A surface that mixes exposed hydrocarbon with charges of both signs poses an awkward problem: a binder has to cover the greasy parts without stranding a charge away from water. This site, formed by helices and loops of a phage tail assembly protein from Aestuariivirga sp., was such a surface, and the binder was a nanobody.

Target sequence: MTDTARVKLVRPFRVEERMITEVTIRRPKVRDLRALEKVREPGVTELDQSIAMTATLCDLSTEAMDEMDAADFAAVSVVLGSFLPKAPA

Starting nanobody: EVQLVESGGGLVQPGGSLRLSCAASGFIILPFSNIGWVRRAPGKGEELVARIEVGYEGTSYADSVKGRFTISADISKNTAYLQMNSLRVEDTAVYYCAKLRSPESDSVSNVEYWGQGTLVTVSS

The predicted pose of the binder on its target:
């Protein structure tokens, strides 16, 4: 039963009055993929897209994501990549 | 500062195989990143031979290498790869790893950052 993954942060951060010490990433649904397509426009970077998808799947705001340590974000991104559907060979 | 450092080039006989690696630094290969391999043969222009959108693993290849070359990326190692099989003399070129701006174009004008290049020589 692995519909989610937990990533413990090396550098916890604060969002309002909460200390975020780990994030739980859920697997994307079709609605999440559709939402990502709406943000794929000229000028939107791949970093912006990764932040947006990660925020959605971790149930965090993008403002909260801005406070995450970059190395922790990289670790979370590995999990995100593993959850994405793979294109046919 | 962004760097892409290729390795794995060299001399190989026709029909042989090589695997090129591209170690990235100064940026993180992320889901939705677009990475490509561009080659330049002596006296010729640049050809984008392979491209991948990381995460989805959506790939495309130039007709000249389709079925013989495979691009991949490993987010955990911040590295992209080009597996080259069934090599031919006409595959002789300097191969550059490239960070691409977007998935919309196969043109080299879409390259945001160029690697240093690695020489592949296919000769009997």
């Amino acid at each position: 039963m692995t519909d989610t993954a937990r990533v413990k942060l090396v550098r916890p951060f604060r969002v309002e009055e909460r200390m975020i010490t780990e994030v739980t990433i859920r697997r994307p649904k079709v609605r999440d993929l559709r939402a990502l397509e709406k943000v794929r426009e000229p000028g939107v970077t791949e970093l912006d897209q990764s932040i947006a998808m990660t925020a959605t799947l971790c149930d965090l705001s993008t403002e909260a994501m801005d406070e995450m340590d970059a190395a922790d974000f990289a670790a979370v991104s590995v999990v995100l990549g593993s959850f994405l559907p793979k294109a046919p060979a | 500062e962004v760097q892409l450092v290729e390795s794995g080039g060299g001399l190989v006989q026709p029909g042989g195989s090589l695997r090129l690696s591209c170690a990235a630094s100064g940026f993180i290969i992320l889901p939705f990143s677009n990475i490509g391999w561009v080659r330049r043969a002596p006296g010729k222009g640049e050809e984008l031979v392979a491209r991948i959108e990381v995460g989805y693993e959506g790939t495309s290849y130039a007709d000249s290498v389709k079925g013989r070359f495979t691009i991949s990326a490993d987010i955990s190692k911040n590295t992209a790869y080009l597996q080259m099989n069934s090599l031919r003399v006409e595959d002789t070129a300097v191969y550059y790893c490239a960070k691409l701006r977007s998935p919309e174009s196969d043109s080299v004008s879409n390259v945001e950052y160029w690697g240093q290049g690695t020489l592949v020589t296919v000769s009997s």

All structures and effects on binding described here came from computational prediction, with nothing measured at the bench. Numbering is sequential along each chain and follows no antibody convention.

In the starting model, CDR1 lay against the target's helices, CDR2 reached its R40 and the loop from L84 to A87, and CDR3 approached its E46. Each round began from the working design, the best variant up to that point.

Round 1 substituted E to Q at position 53, in CDR2, and the nanobody was predicted to bind far less readily. The glutamate had formed a salt bridge with target R40, whereas the variant could not be placed reliably. Glutamine has nearly the same shape, so the missing charge was the likely cause.

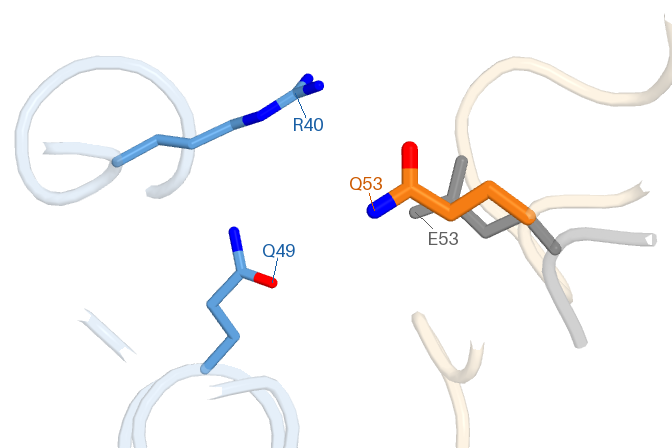
E to Q at position 53 near target R40 and Q49, with the old side chain gray, the new one orange and target residues blue. These views use one predicted model apiece and draw its polar contacts as dashes; some don't hold up in repeat predictions, and the text doesn't count them.

In round 2, Y to T at position 56 was judged likely to harm binding. Threonine kept the main-chain hydrogen bond to target A87 but lost the ring's packing against L84 and P85, presumably for lack of reach. Binder N34 also lost its hydrogen bonds to target E46.

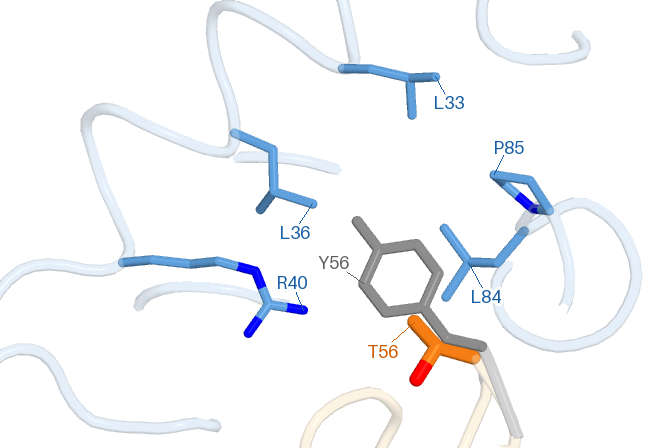
Y to T at position 56, with target L84 and P85.

When round 3 applied L to M at position 30, in CDR1, predicted binding went down. Leucine had rested against target L47, S50 and F73; methionine met only L47, and framework S76 left target V78. A branched side chain apparently fitted better than a flexible, linear one.

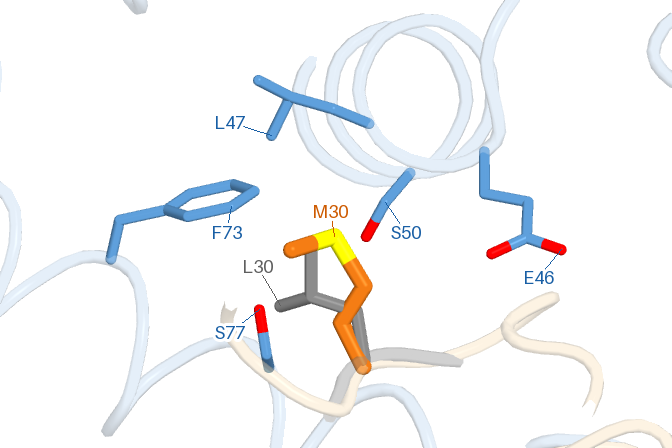
L to M at position 30, among target L47, S50 and F73.

Round 4 introduced K to Y at position 99, in CDR3, and the modelled nanobody bound about as before. A hydrogen bond replaced the salt bridge to target E46, while binder N34 lost its hydrogen bonds to that glutamate. A neutral donor seemed tolerable here, but the working design kept lysine.

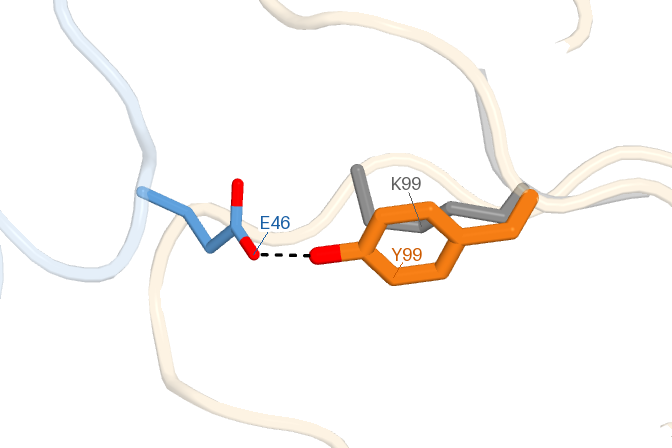
K to Y at position 99, beside target E46.

In round 5, S to K at position 33 with G to K at position 55 was predicted to be severely detrimental. The serine had grazed target E46, and the glycine backbone had hydrogen-bonded to target K86. No dependable complex emerged. Crowding at position 55 was plausible, although either lysine could have been responsible.

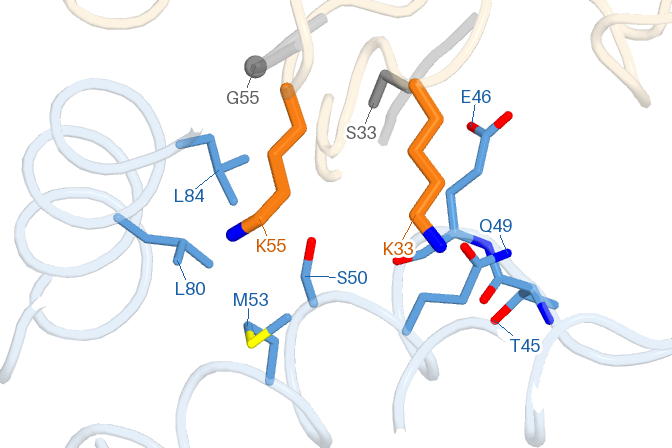
S to K at position 33 and G to K at position 55, overlaid on the earlier pose near target E46, M53 and L84.

With round 6's L to F at position 30, N to Y at 34, E to D at 53 and Y to F at 56, computed binding fell steeply. The original residues had engaged the target's helices, E46, R40 and the L84 loop, respectively. The variant's placement was uncertain; the shorter aspartate might have struggled to reach R40, but its effect was not isolated.

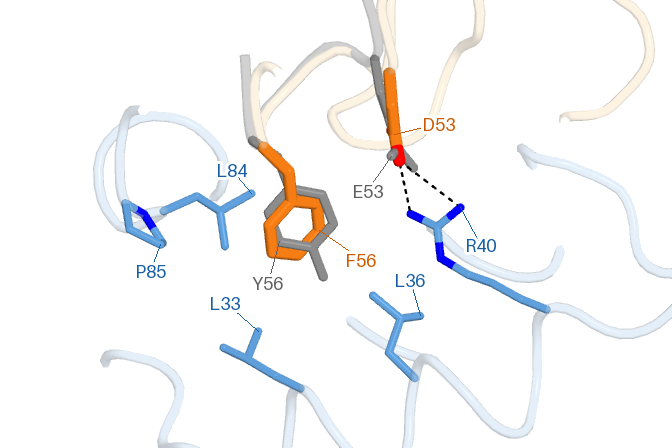
Y to F at position 56 and E to D at position 53, near target L36, R40 and L84.

Round 7 paired Y to F at position 56 with P to S at position 103, and the nanobody was predicted to bind more readily. Phenylalanine retained the contacts with target L84, P85 and A87 and added L33 and L36. Shedding the hydroxyl may have let the ring settle among these leucines. Position 103, in CDR3, made no consistent contact before or after, though an indirect contribution remained possible. Both substitutions entered the working design.

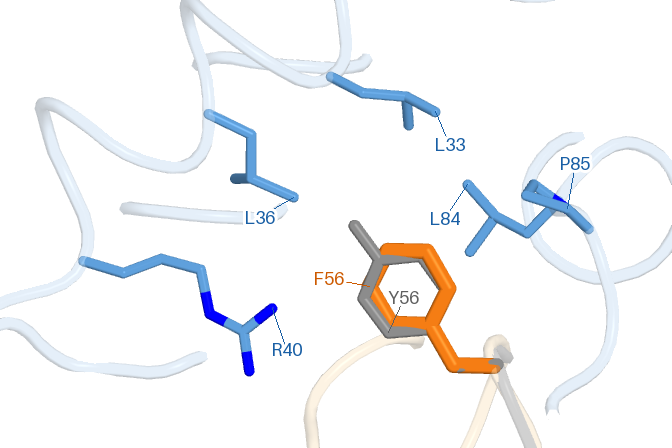
Y to F at position 56, with target L33, L36, L84 and P85.

In round 8, S to D at position 102, in CDR3, was expected to weaken binding. Serine had lain against target E46, but aspartate held no lasting contact, suggesting repulsion between the carboxylates. CDR1 packing also shifted, with binder P31 trading target S77 and L80 for L84.

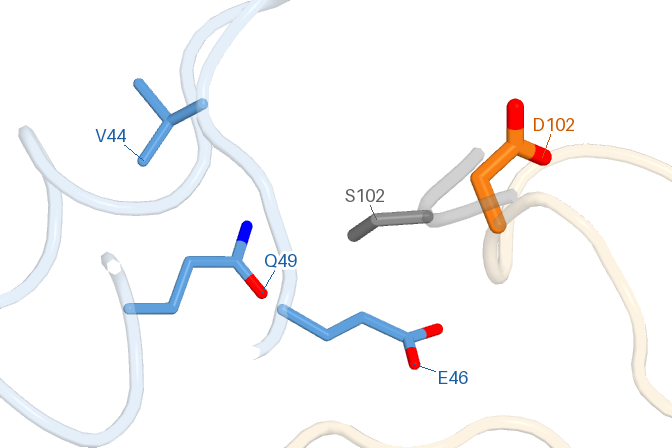
S to D at position 102, near target V44, E46 and Q49.

When round 9 applied G to Y at position 55 and E to F at position 57, predicted binding dropped sharply. Both original residues had touched target K86, and the variant found no convincing orientation. Added bulk or the loss of an acid beside that lysine could have explained it.

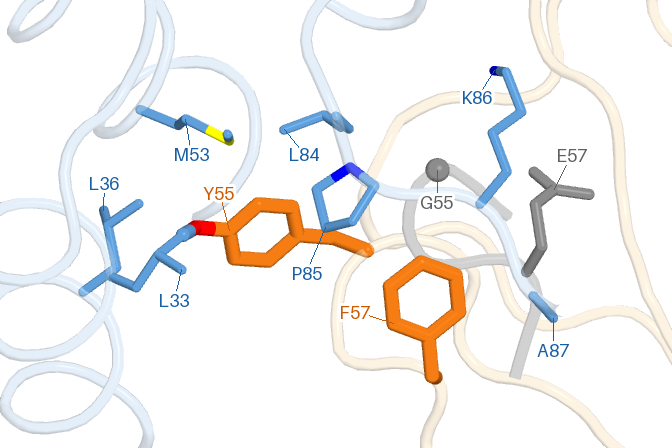
G to Y at position 55 and E to F at position 57, along target L84 to A87.

Round 10 substituted E to R at position 53, and the modelled nanobody bound far less readily. The salt bridge to target R40 gave way to a complex too uncertain to interpret. Arginine would have set one positive charge against another, reinforcing the inference from glutamine that the acid mattered.

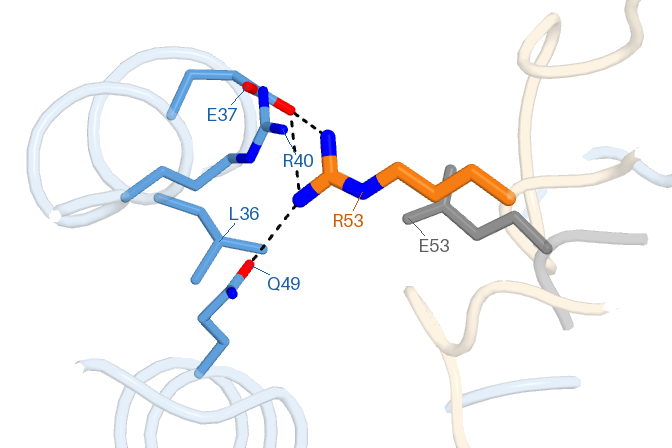
E to R at position 53, near target E37, R40 and Q49.

In round 11, L to F at position 30 was computed to be detrimental relative to the working design. Leucine had touched target L47 and F73; the ring kept L47 but exchanged F73 for E46 and S50. Methionine had also lost F73, so shape seemed to count beyond simple hydrophobicity.

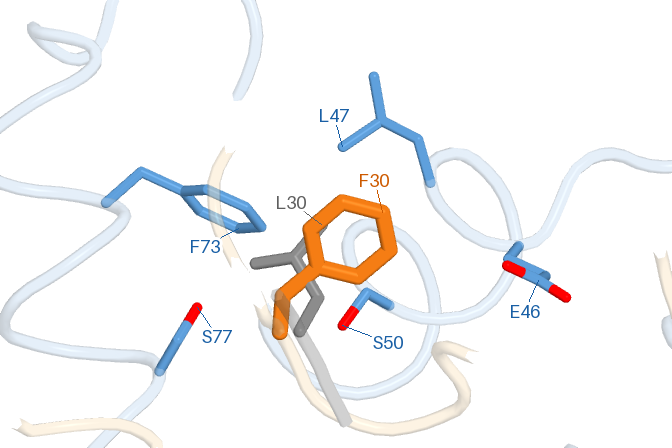
L to F at position 30, among target E46, L47, S50 and F73.

With F to V at position 32 and K to Y at position 99 in round 12, expected binding went down heavily. The phenylalanine had spanned target L36, E46, Q49, S50, M53 and L84, whereas valine reached only E46 and M53, and binder P31 lost its backbone hydrogen bond to target S50. Tyrosine again replaced the E46 salt bridge with a hydrogen bond. Since that had been roughly neutral in an earlier background, suspicion fell mainly on the missing ring at 32.

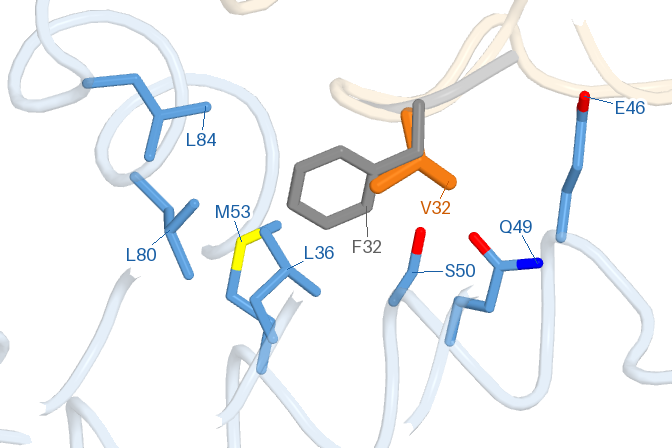
F to V at position 32, with target L36, S50, M53 and L84.

Round 13 introduced N to Y at position 34, in CDR1, and the nanobody was predicted to bind more readily. In this working design the asparagine only brushed target E46, and tyrosine only brushed target R40, so the contacts did not explain the gain. The tyrosine was carried forward.

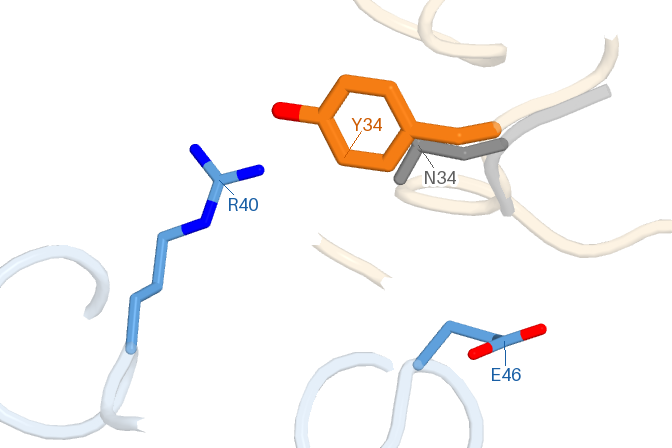
N to Y at position 34, with target R40 and E46.

In round 14, the combination of P to M at position 31, F to S at 32, Y to A at 34 and K to N at 99 was modelled as highly damaging to binding. No trustworthy arrangement remained. The proline that had met target S50, S77 and L80 went together with the broad aromatic contact and the salt bridge to E46, so blame could not be apportioned.

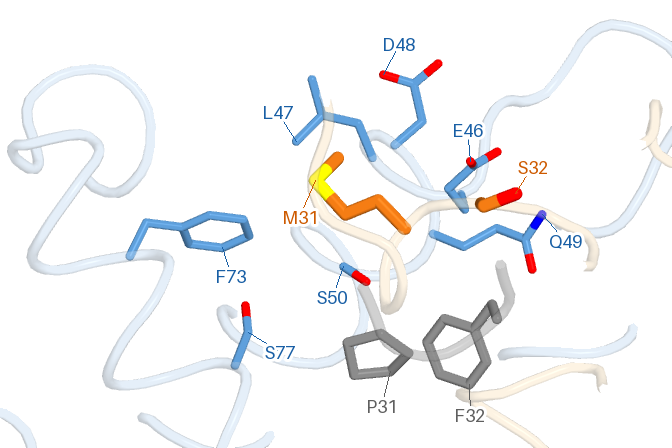
P to M at position 31 and F to S at position 32, overlaid on the earlier pose near target Q49, S50 and S77.

When round 15 applied I to L at position 28, E to R at 53, F to Y at 56 and S to G at 103, computed binding fell a long way. The nanobody could not be positioned with confidence. Arginine at 53, which removed the partner of target R40, had done as much alone in round 10, so little could be learned about its companions.

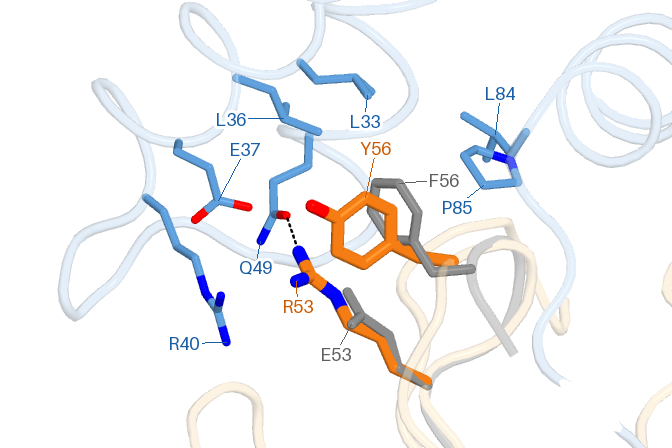
F to Y at position 56 and E to R at position 53, near target L36, R40 and L84.

Round 16 combined I to L at position 28, S to R at 33, Y back to N at 34 and G to S at 58, and the modelled nanobody bound more readily. Leucine settled against target A74, which isoleucine had only skimmed. Arginine kept serine's packing against target E46 and added a salt bridge, while the restored asparagine hydrogen-bonded to the same glutamate. Position 58 stayed at the fringe of target A87.

Fuller pairing of E46 may have outweighed the contacts lost between binder L30 and target L47 and between binder P31 and target S77, but no single substitution could claim the gain. All four passed into the working design.

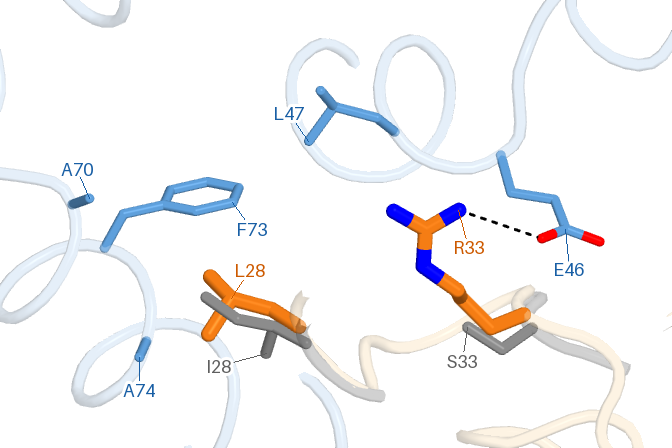
I to L at position 28 and S to R at position 33, with target E46, F73 and A74.

In round 17, E to R at position 57 was predicted to hinder binding. Arginine still lay against target K86 and gained a hydrogen bond to the target's L84 backbone, but binder G55 lost its bond to K86. That loss, along with a positive charge beside the lysine, probably cost more than the new bond returned.

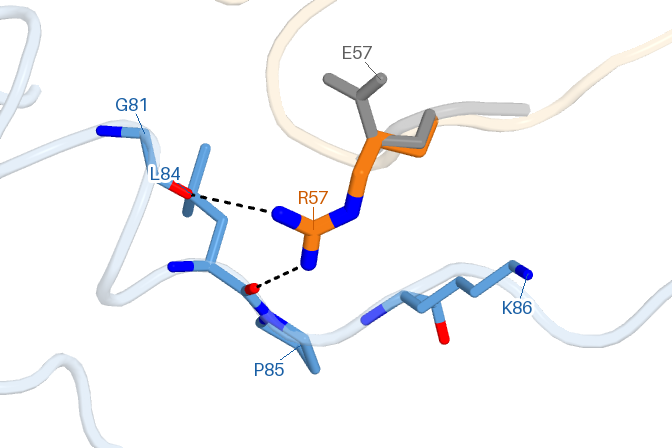
E to R at position 57, beside target L84, P85 and K86.

With R to P at position 33 and G to L at position 55 in round 18, expected binding declined drastically. The model offered no credible complex. Proline could not replace the salt bridge to target E46, and leucine may have crowded the backbone's approach to target K86; the two effects were inseparable.

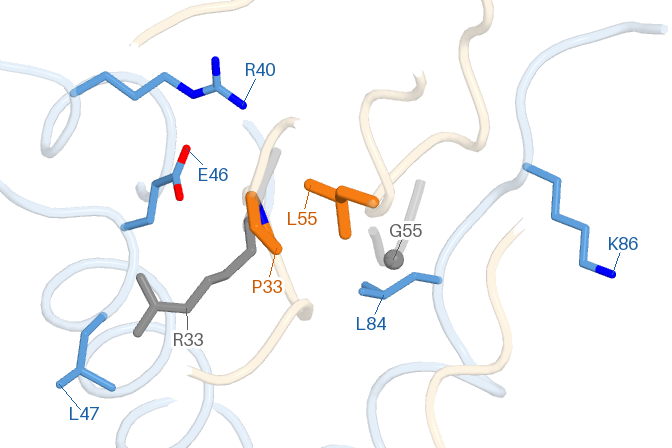
R to P at position 33 and G to L at position 55, near target E46, L84 and K86.

Round 19 substituted E to R at position 53 in the updated working design, and the nanobody was predicted to bind far less readily. This time the geometry could be read: arginine hydrogen-bonded to target Q49 but sat close to target R40, where glutamate had made a salt bridge. That supported charge repulsion as the explanation.

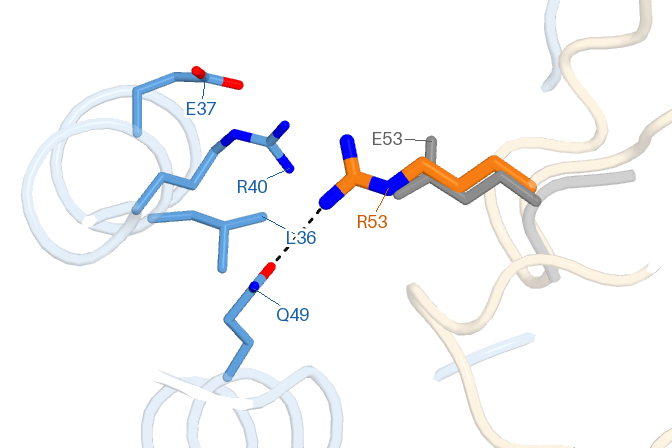
E to R at position 53, with target L36, E37, R40 and Q49.

The best design overall was the one from round 16, predicted to bind far better than the start, with a confidently modelled interface. It carried I to L at position 28, S to R at 33, Y to F at 56, G to S at 58 and P to S at 103.

Final nanobody: EVQLVESGGGLVQPGGSLRLSCAASGFLILPFRNIGWVRRAPGKGEELVARIEVGFESTSYADSVKGRFTISADISKNTAYLQMNSLRVEDTAVYYCAKLRSSESDSVSNVEYWGQGTLVTVSS

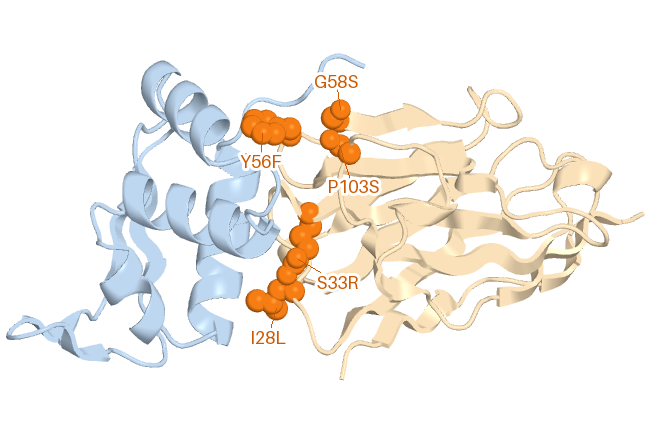
The whole final complex, with the target pale blue, the binder pale orange and side chains that differ from the start as orange spheres.

Taken together, the predictions favored a close hydrophobic fit flanked by complementary charges. In CDR1 that meant leucine at 30 against target F73, proline at 31 with its backbone bonded to target S50, and a broad ring at 32 reaching target L36, M53 and L84. In CDR2 it meant an aromatic at 56, with phenylalanine contacting the most target leucines. Binder L28 and framework I75 and S76 extended the packing toward target A74 and V78.

Among the polar positions, the clearest predicted preference was for glutamate at 53, opposite target R40. The favored design surrounded target E46 with cations and hydrogen-bond donors through R33, N34 and K99, although tyrosine had helped at 34 and been tolerated at 99 in earlier backgrounds. Beside target K86 it kept glutamate at 57 and glycine at 55, the latter only ever replaced alongside another substitution. The models disfavored smaller side chains in place of the rings at 32 and 56, methionine or phenylalanine at 30, and like charges facing the target's R40, E46 or K86, even when these brought a new hydrogen bond.